The target is a bacterial multi-ubiquitin domain-containing protein.

Target sequence (its residues carry no prefix): MTSRDADKGFDIIVNGTNHSVPNDEVSFDQVVDIAYPSGGRGPLITYTVDFYNGAGRPPEGKLTKDQKAKIKDGTVFNVTRTDRS

Starting antibody Fv (heavy chain H: and light chain L:, each numbered sequentially): VH: DVQLQESGPSLVKPSQTLSLTCSVTGDSVSRTEWSWIRKFPGNRLEYMGFVRNSGSAEYNPSLKSRISITRDTSKNQYYLDLNSVTTEDTATYYCANGLLRYWGQGTLVTVSA VL: DIVLTQSPATLSVTPGNSVSLSCRASQSISNSLHWYQQKSHESPRLLIKYASTRLSGIPSRFSGSGSGTDFTLSINSVETEDFGMYFCQQSNTKLQTFGGGTKLEIK

Predicted structure:
Amino acid sequence: MTSRDADKGFDIIVNGTNHSVPNDEVSFDQVVDIAYPSGGRGPLITYTVDFYNGAGRPPEGKLTKDQKAKIKDGTVFNVTRTDRS
Amino acid sequence: DVQLQESGPSLVKPSQTLSLTCSVTGDSVSRTEWSWIRKFPGNRLEYMGFVRNSGSAEYNPSLKSRISITRDTSKNQYYLDLNSVTTEDTATYYCANGLLRYWGQGTLVTVSA
Amino acid sequence: DIVLTQSPATLSVTPGNSVSLSCRASQSISNSLHWYQQKSHESPRLLIKYASTRLSGIPSRFSGSGSGTDFTLSINSVETEDFGMYFCQQSNTKLQTFGGGTKLEIK
């Protein structure tokens, strides 16, 4: 649901910091880039994304590559980066 | 629609533990992050820490040795414990959500002999 | 740790006049700066999020501007219900911090 009052976005929490995003969905890559803006991609780098308090059904779970999560104010993402290099 | 309310003692003696409860309605304590903030005499605000949706907490480094934030999901409450208080811990204590958009009414805790 | 410095500490104003409140961050916080009003015996009320986005229900006489380190809250034509404390707060880090506040009082 998009706010129609004075608000123009959705306020989410990524690894304990607050972020505003413009749409009611976020992708795996968007969240990873928010959490690790210089983290990079590669065959030895793995990202795990868990979400909570989402706007969809189920409201929590894992977000996989090429998926989007429906969000609302207060949706939480926990992103883990593993580098096996 | 989210409502928070602080409860606990208004007077605590030095060296004791200050223990407060935040009761949450309109949202689940287990779904998102929840914070404690205090306001000192003289209007200075201090972010004390938060509890994550997982139940783990993170604290202001200035309080880390004395503070504990926990929750009880069955009661939909989360808690502040601040050990070894001094008169410098006299403040109005607020609970708030992780976005600091919904706040409780605040409870004044005085630390005095 | 990010220090927010608010100035002035006290603003005395006659209702109907306009004021500007300053908040300066010790390092860049992009637009992650928020403004709160706190009246006597009340909890803080969020007015402006992300420097310039006014929350629903906040009168249009309140506006915010700035980015990076220098931020301003403007109140056009101050009304009697506007007197009280104003705080800036940053959310660019897990350890969120507040400015020291500006007291807006009647002249």

Every complex described here is a computer model, and every binding outcome is a prediction drawn from such models, not a measurement.

The first mutant is L:R54W, in CDR-L2, and its predicted effect is positive. The arginine only grazes the target's A6 and D7, whereas the tryptophan rests against R4 and forms a backbone-to-backbone hydrogen bond with D5. A broad, uncharged ring probably makes a better neighbor for R4 than another positive charge would. Although H:R101 loses its salt bridge to D7, this mutant becomes the running best.

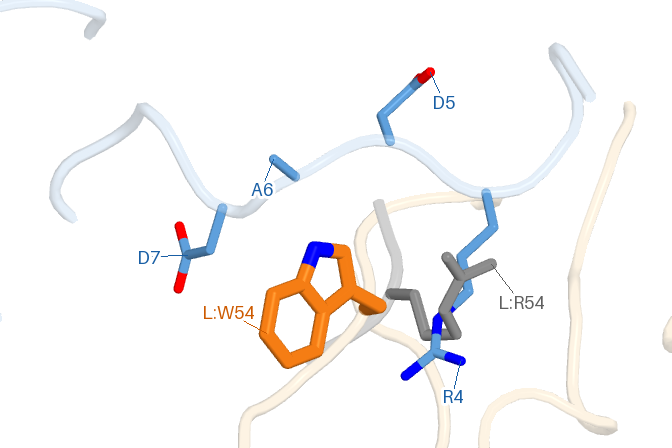
L:R54W beside R4, D5, A6 and D7, with the old side chain in gray, the new one in orange and target residues in blue. In every panel, a dashed line is a polar contact in that particular model; a bond that most other predictions lack is treated as absent in the text.

With H:L99K, in CDR-H3, the design is far less likely to bind, by the model. The leucine nestles among D11, I13, N18 and D73, and with lysine there is no reliable placement of the binder. The two aspartates might seem to invite a positive charge, but the site apparently prefers a nonpolar side chain. Leucine stays.

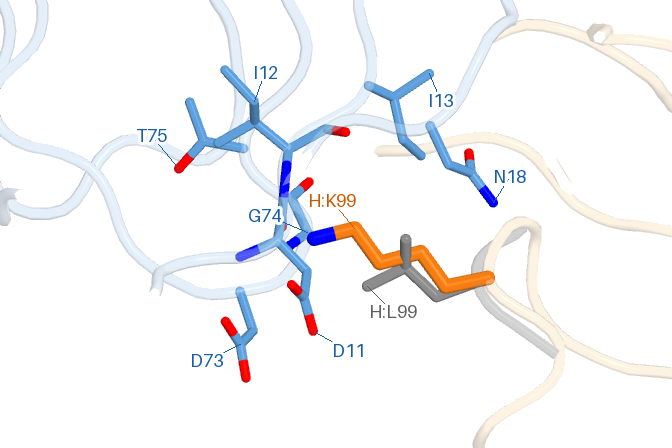
H:L99K overlaid on the earlier design's pose, near target residues including D11, I13, N18 and D73.

Next comes H:N53R in CDR-H2, with a strongly negative predicted effect. The asparagine lies against the target's Y52 and hydrogen bonds to N78. The mutant yields no trustworthy complex to inspect, but a long, charged arginine plausibly cannot fit where a short amide does.

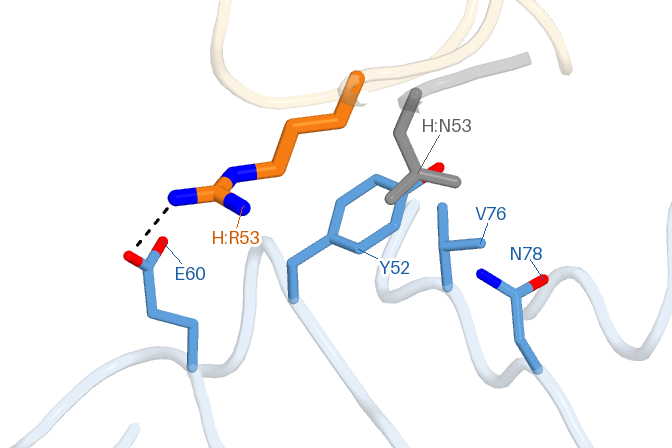
H:N53R with the target's Y52, E60, V76 and N78.

The double mutant H:L99A/L:W54R is much less likely to bind, by the model, and has no dependable pose. It trims away most of the side chain that meets D11, I13, N18 and D73, and gives up the tryptophan beside R4. Since L:W54R alone would merely restore the starting design, the missing leucine probably explains the severity of the drop.

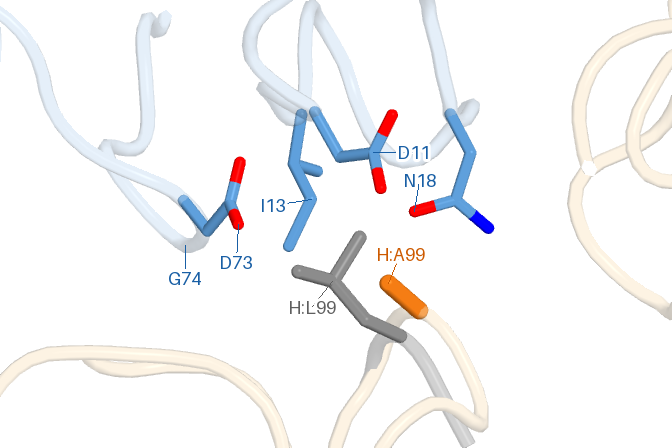
H:L99A among the target's D11, I13, N18, D73 and G74.

For L:N92F, in CDR-L3, the predicted effect is neutral. Asparagine and phenylalanine both just brush T17, so the added ring seems to find little surface to cover. The running best still carries only L:R54W.

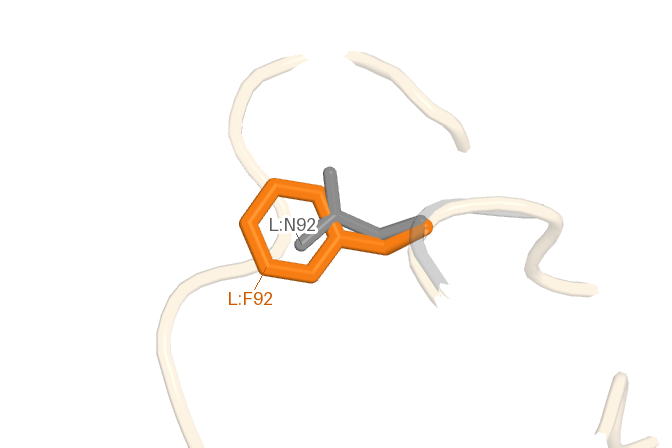
L:N92F, with no target residue near enough to draw.

L:T53E/L:L55E puts two glutamates into CDR-L2, and the predicted effect is strongly negative. Beforehand, L:T53 sits against D7 and L:L55 has no lasting contact with the target; afterward, the binder cannot be placed with confidence. Repulsion between L:E53 and D7 is a reasonable guess, though neither mutation is tested alone.

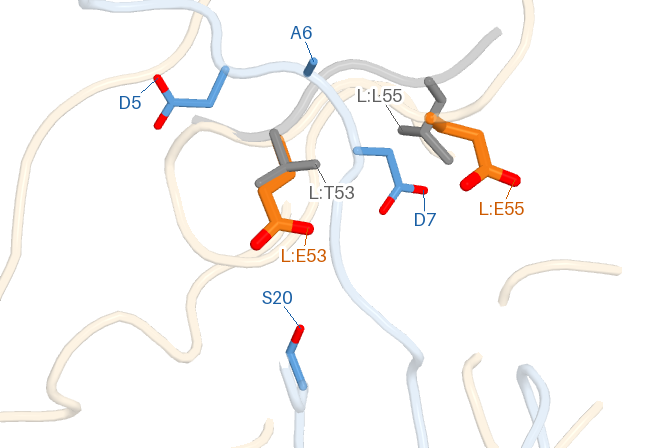
L:T53E/L:L55E superimposed on the earlier pose, with the target's D5, A6, D7 and S20.

Combining a framework change with one in CDR-L3, L:K49H/L:T93H is far less likely to bind, by the model. L:K49 forms salt bridges with both D7 and D11, while L:T93 hardly reaches T17. Histidine is shorter than lysine and mostly uncharged at neutral pH, so it probably cannot keep those bridges. With two changes and no convincing complex, however, the blame remains uncertain.

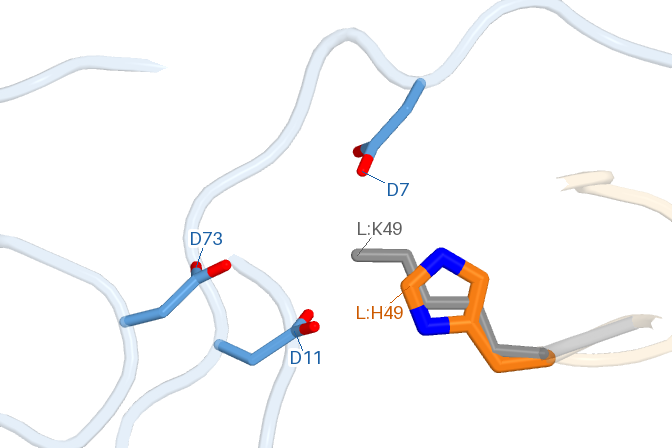
L:K49H overlaid on the earlier pose, beside the target's D7, D11 and D73.

L:K49E changes that framework lysine alone, and its predicted effect is large and negative. An acid replaces the positive partner of D7 and D11, and no reliable pose emerges. Attraction has presumably turned into repulsion, which suggests that this residue matters even though it lies outside the CDRs.

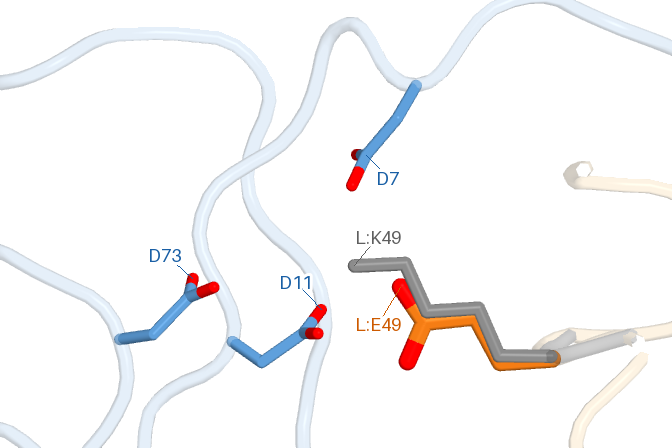
L:K49E placed on the earlier pose, with the target's D7, D11 and D73.

The conservative CDR-H2 swap H:R52K leaves the design about as likely to bind, by the model. Arginine skims N15, G16 and N78, and lysine makes no consistent contact. There appears to be little to lose in this complex, and the running best keeps its arginine.

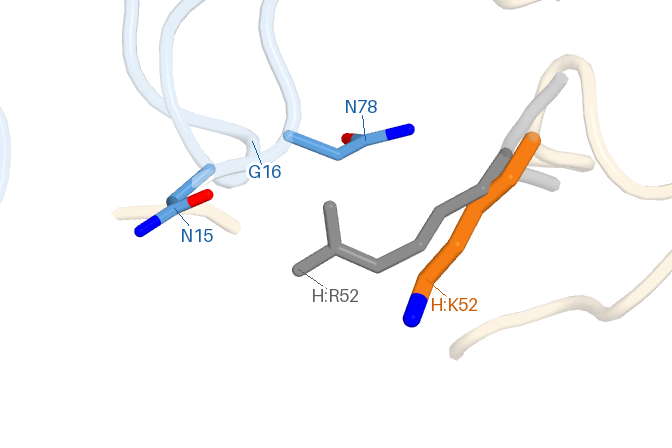
H:R52K near the target's N15, G16 and N78.

In CDR-H1, H:R31Q has a strongly positive predicted effect. Like the arginine, glutamine leans on the target's N53, but it adds hydrogen bonds to that residue's backbone and to E60. Its shorter, neutral amide seems better matched to these partners, and it may also relieve repulsion from K72, which lies near the arginine in the starting complex. Elsewhere, L:Y50 loses its hydrogen bond to the H19 backbone and L:S91 eases away from N18. H:R31Q joins L:R54W in the running best.

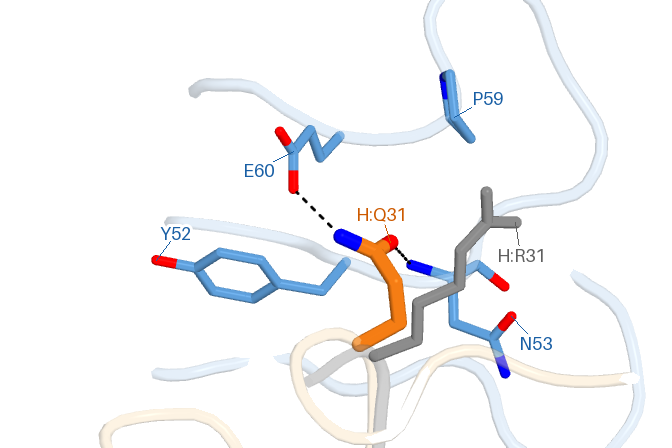
H:R31Q with the target's Y52, N53, P59 and E60.

Back in CDR-L2, the predicted effect of L:L55M is neutral. Neither leucine nor methionine holds a contact with the target. The neighboring L:S52 and L:W54 lose their backbone hydrogen bonds to D5 at no evident cost, and the mutation is not carried forward.

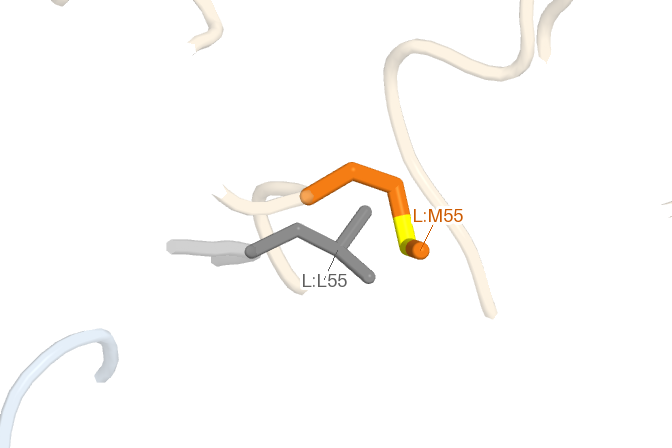
L:L55M, with no target residue within drawing range.

L:S52P/L:S91Q, spanning CDR-L2 and CDR-L3, makes the design much less likely to bind, by the model. L:S52 hydrogen bonds to D5 through both backbone and side chain, whereas proline, which has no backbone NH or hydroxyl, keeps no stable contact. L:S91 only grazes T17 and N18, but glutamine meets G40 and the backbone of R41 in a shifted pose. H:L99 also lets go of I13, and L:K94 of G16. The new contacts apparently fail to replace the old, and either mutation could be responsible.

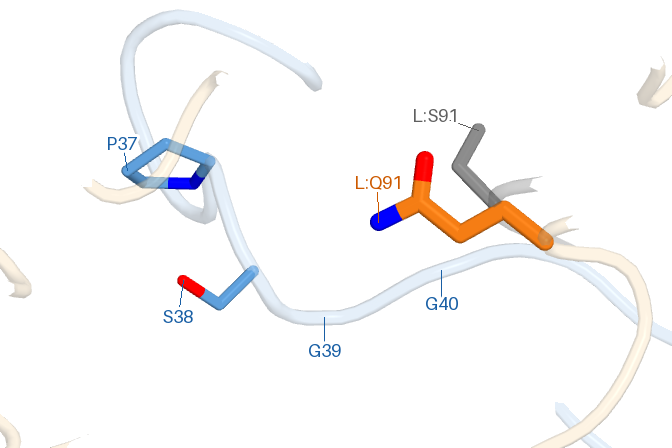
L:S91Q with the old binder laid onto the new pose, near the target's P37, S38, G39 and G40.

H:G98A/L:N92K alters both CDR3 loops, and the predicted effect is positive. The contacts do not explain why: H:A98 keeps the glycine's backbone hydrogen bond to N18, L:K92 brushes T17 just as asparagine does, and H:L99 loses its packing against I13. Alanine might stiffen its loop, or lysine might suit the acidic binding site from a distance, but neither can be credited alone. Both enter the running best.

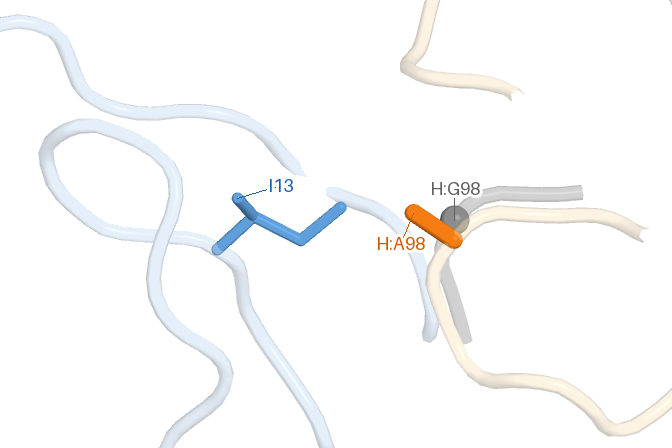
H:G98A beside the target's I13.

With H:E33Y in CDR-H1, the design is less likely to bind, by the model. Tyrosine keeps the glutamate's contacts with I13 and V76, reaches G16 and hydrogen bonds to N78. In addition, H:A98 now meets I13 and L:Y50 regains its bond to the H19 backbone. However, H:F50 loses G16, and H:R52 loses the packing on N15 and hydrogen bond to N78 that it has in the running best. The ring may be displacing its neighbors from contacts worth more than its own, and glutamate stays.

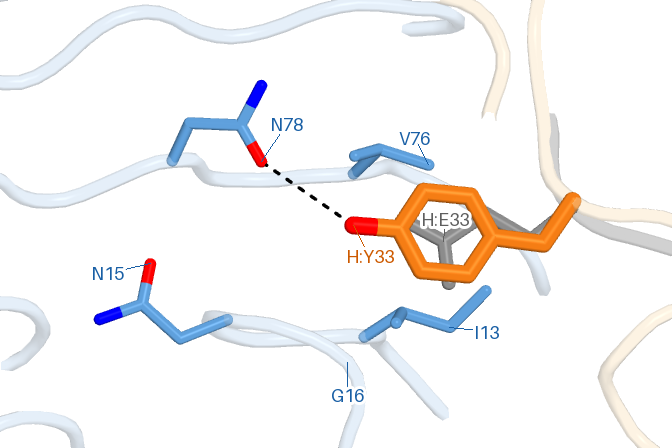
H:E33Y among the target's I13, N15, G16, V76 and N78.

H:L99Y returns to CDR-H3, with a strongly negative predicted effect. Leucine here touches D11, N18 and D73, and the tyrosine mutant gives no credible complex. Taken with the lysine and alanine results, this suggests a site that needs a medium-sized nonpolar side chain.

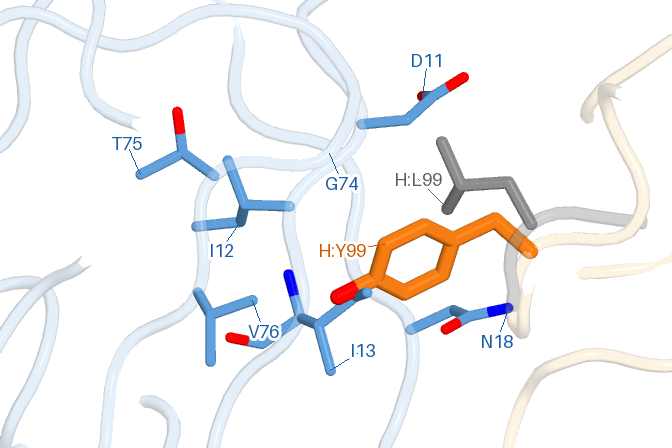
H:L99Y superimposed on the earlier pose, near target residues including D11, I13, N18 and V76.

Also in CDR-H3, H:R101I leaves the design far less likely to bind, by the model. The arginine forms salt bridges with D11 and D73, and without it the binder's position becomes uncertain. Isoleucine is short and uncharged, so it probably leaves these acids short of a partner.

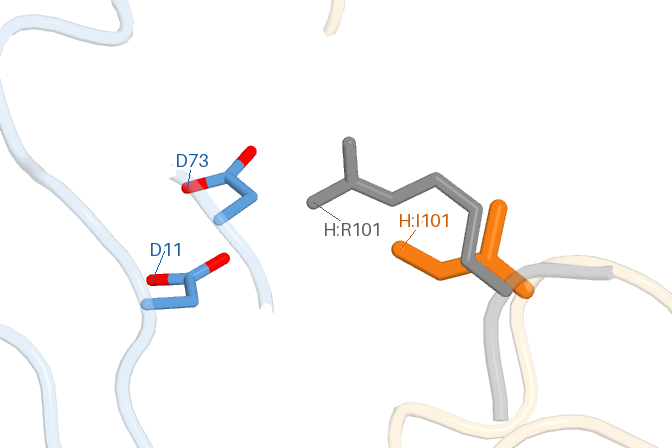
H:R101I overlaid on the earlier pose, beside the target's D11 and D73.

The best design overall is therefore H:R31Q/H:G98A/L:R54W/L:N92K. It has a confidently predicted interface and is far more likely to bind than the starting Fv, by the model.

Final sequence: VH: DVQLQESGPSLVKPSQTLSLTCSVTGDSVSQTEWSWIRKFPGNRLEYMGFVRNSGSAEYNPSLKSRISITRDTSKNQYYLDLNSVTTEDTATYYCANALLRYWGQGTLVTVSA VL: DIVLTQSPATLSVTPGNSVSLSCRASQSISNSLHWYQQKSHESPRLLIKYASTWLSGIPSRFSGSGSGTDFTLSINSVETEDFGMYFCQQSKTKLQTFGGGTKLEIK

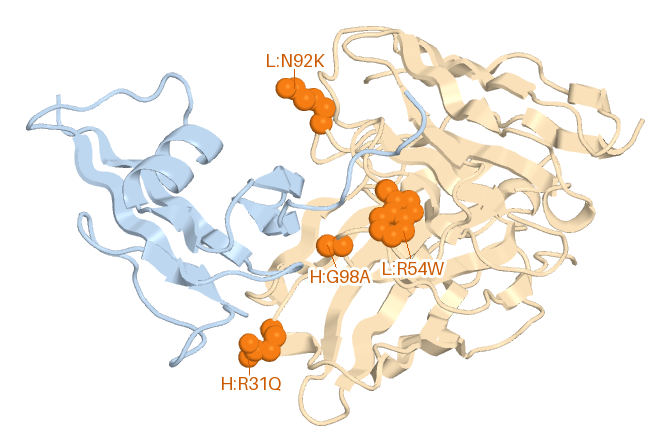
The whole final complex, with the target in pale blue, the binder in pale orange and the side chains that differ from the start as orange spheres.

For this target, the predictions favor positive charge facing the acidic cluster of D7, D11 and D73, supplied by L:K49 and H:R101. Beside it they favor leucine at H:99 over the charged, smaller and aromatic alternatives tried. Neutral amides suit the heavy chain's other loops, with H:Q31 against the target's N53, and H:N53 against Y52, V76 and N78. The hydrogen bonds first seen for H:Q31 do not persist in the final model, so its size and neutrality may matter more than those bonds. In CDR-L2, tryptophan at L:54 is preferred against R4 and D5, alongside the small, polar L:S52 and L:T53. H:A98 and L:K92 are favored as a pair.

The predictions argue against putting acids near the aspartate cluster, removing its positive partners, or placing arginine at H:31 or H:53. They show little to gain from hydrophobic swaps at the fringe positions L:55 and L:92. They also disfavor a bulky ring at H:33, where new contacts appear to come at the expense of those the neighboring residues already make.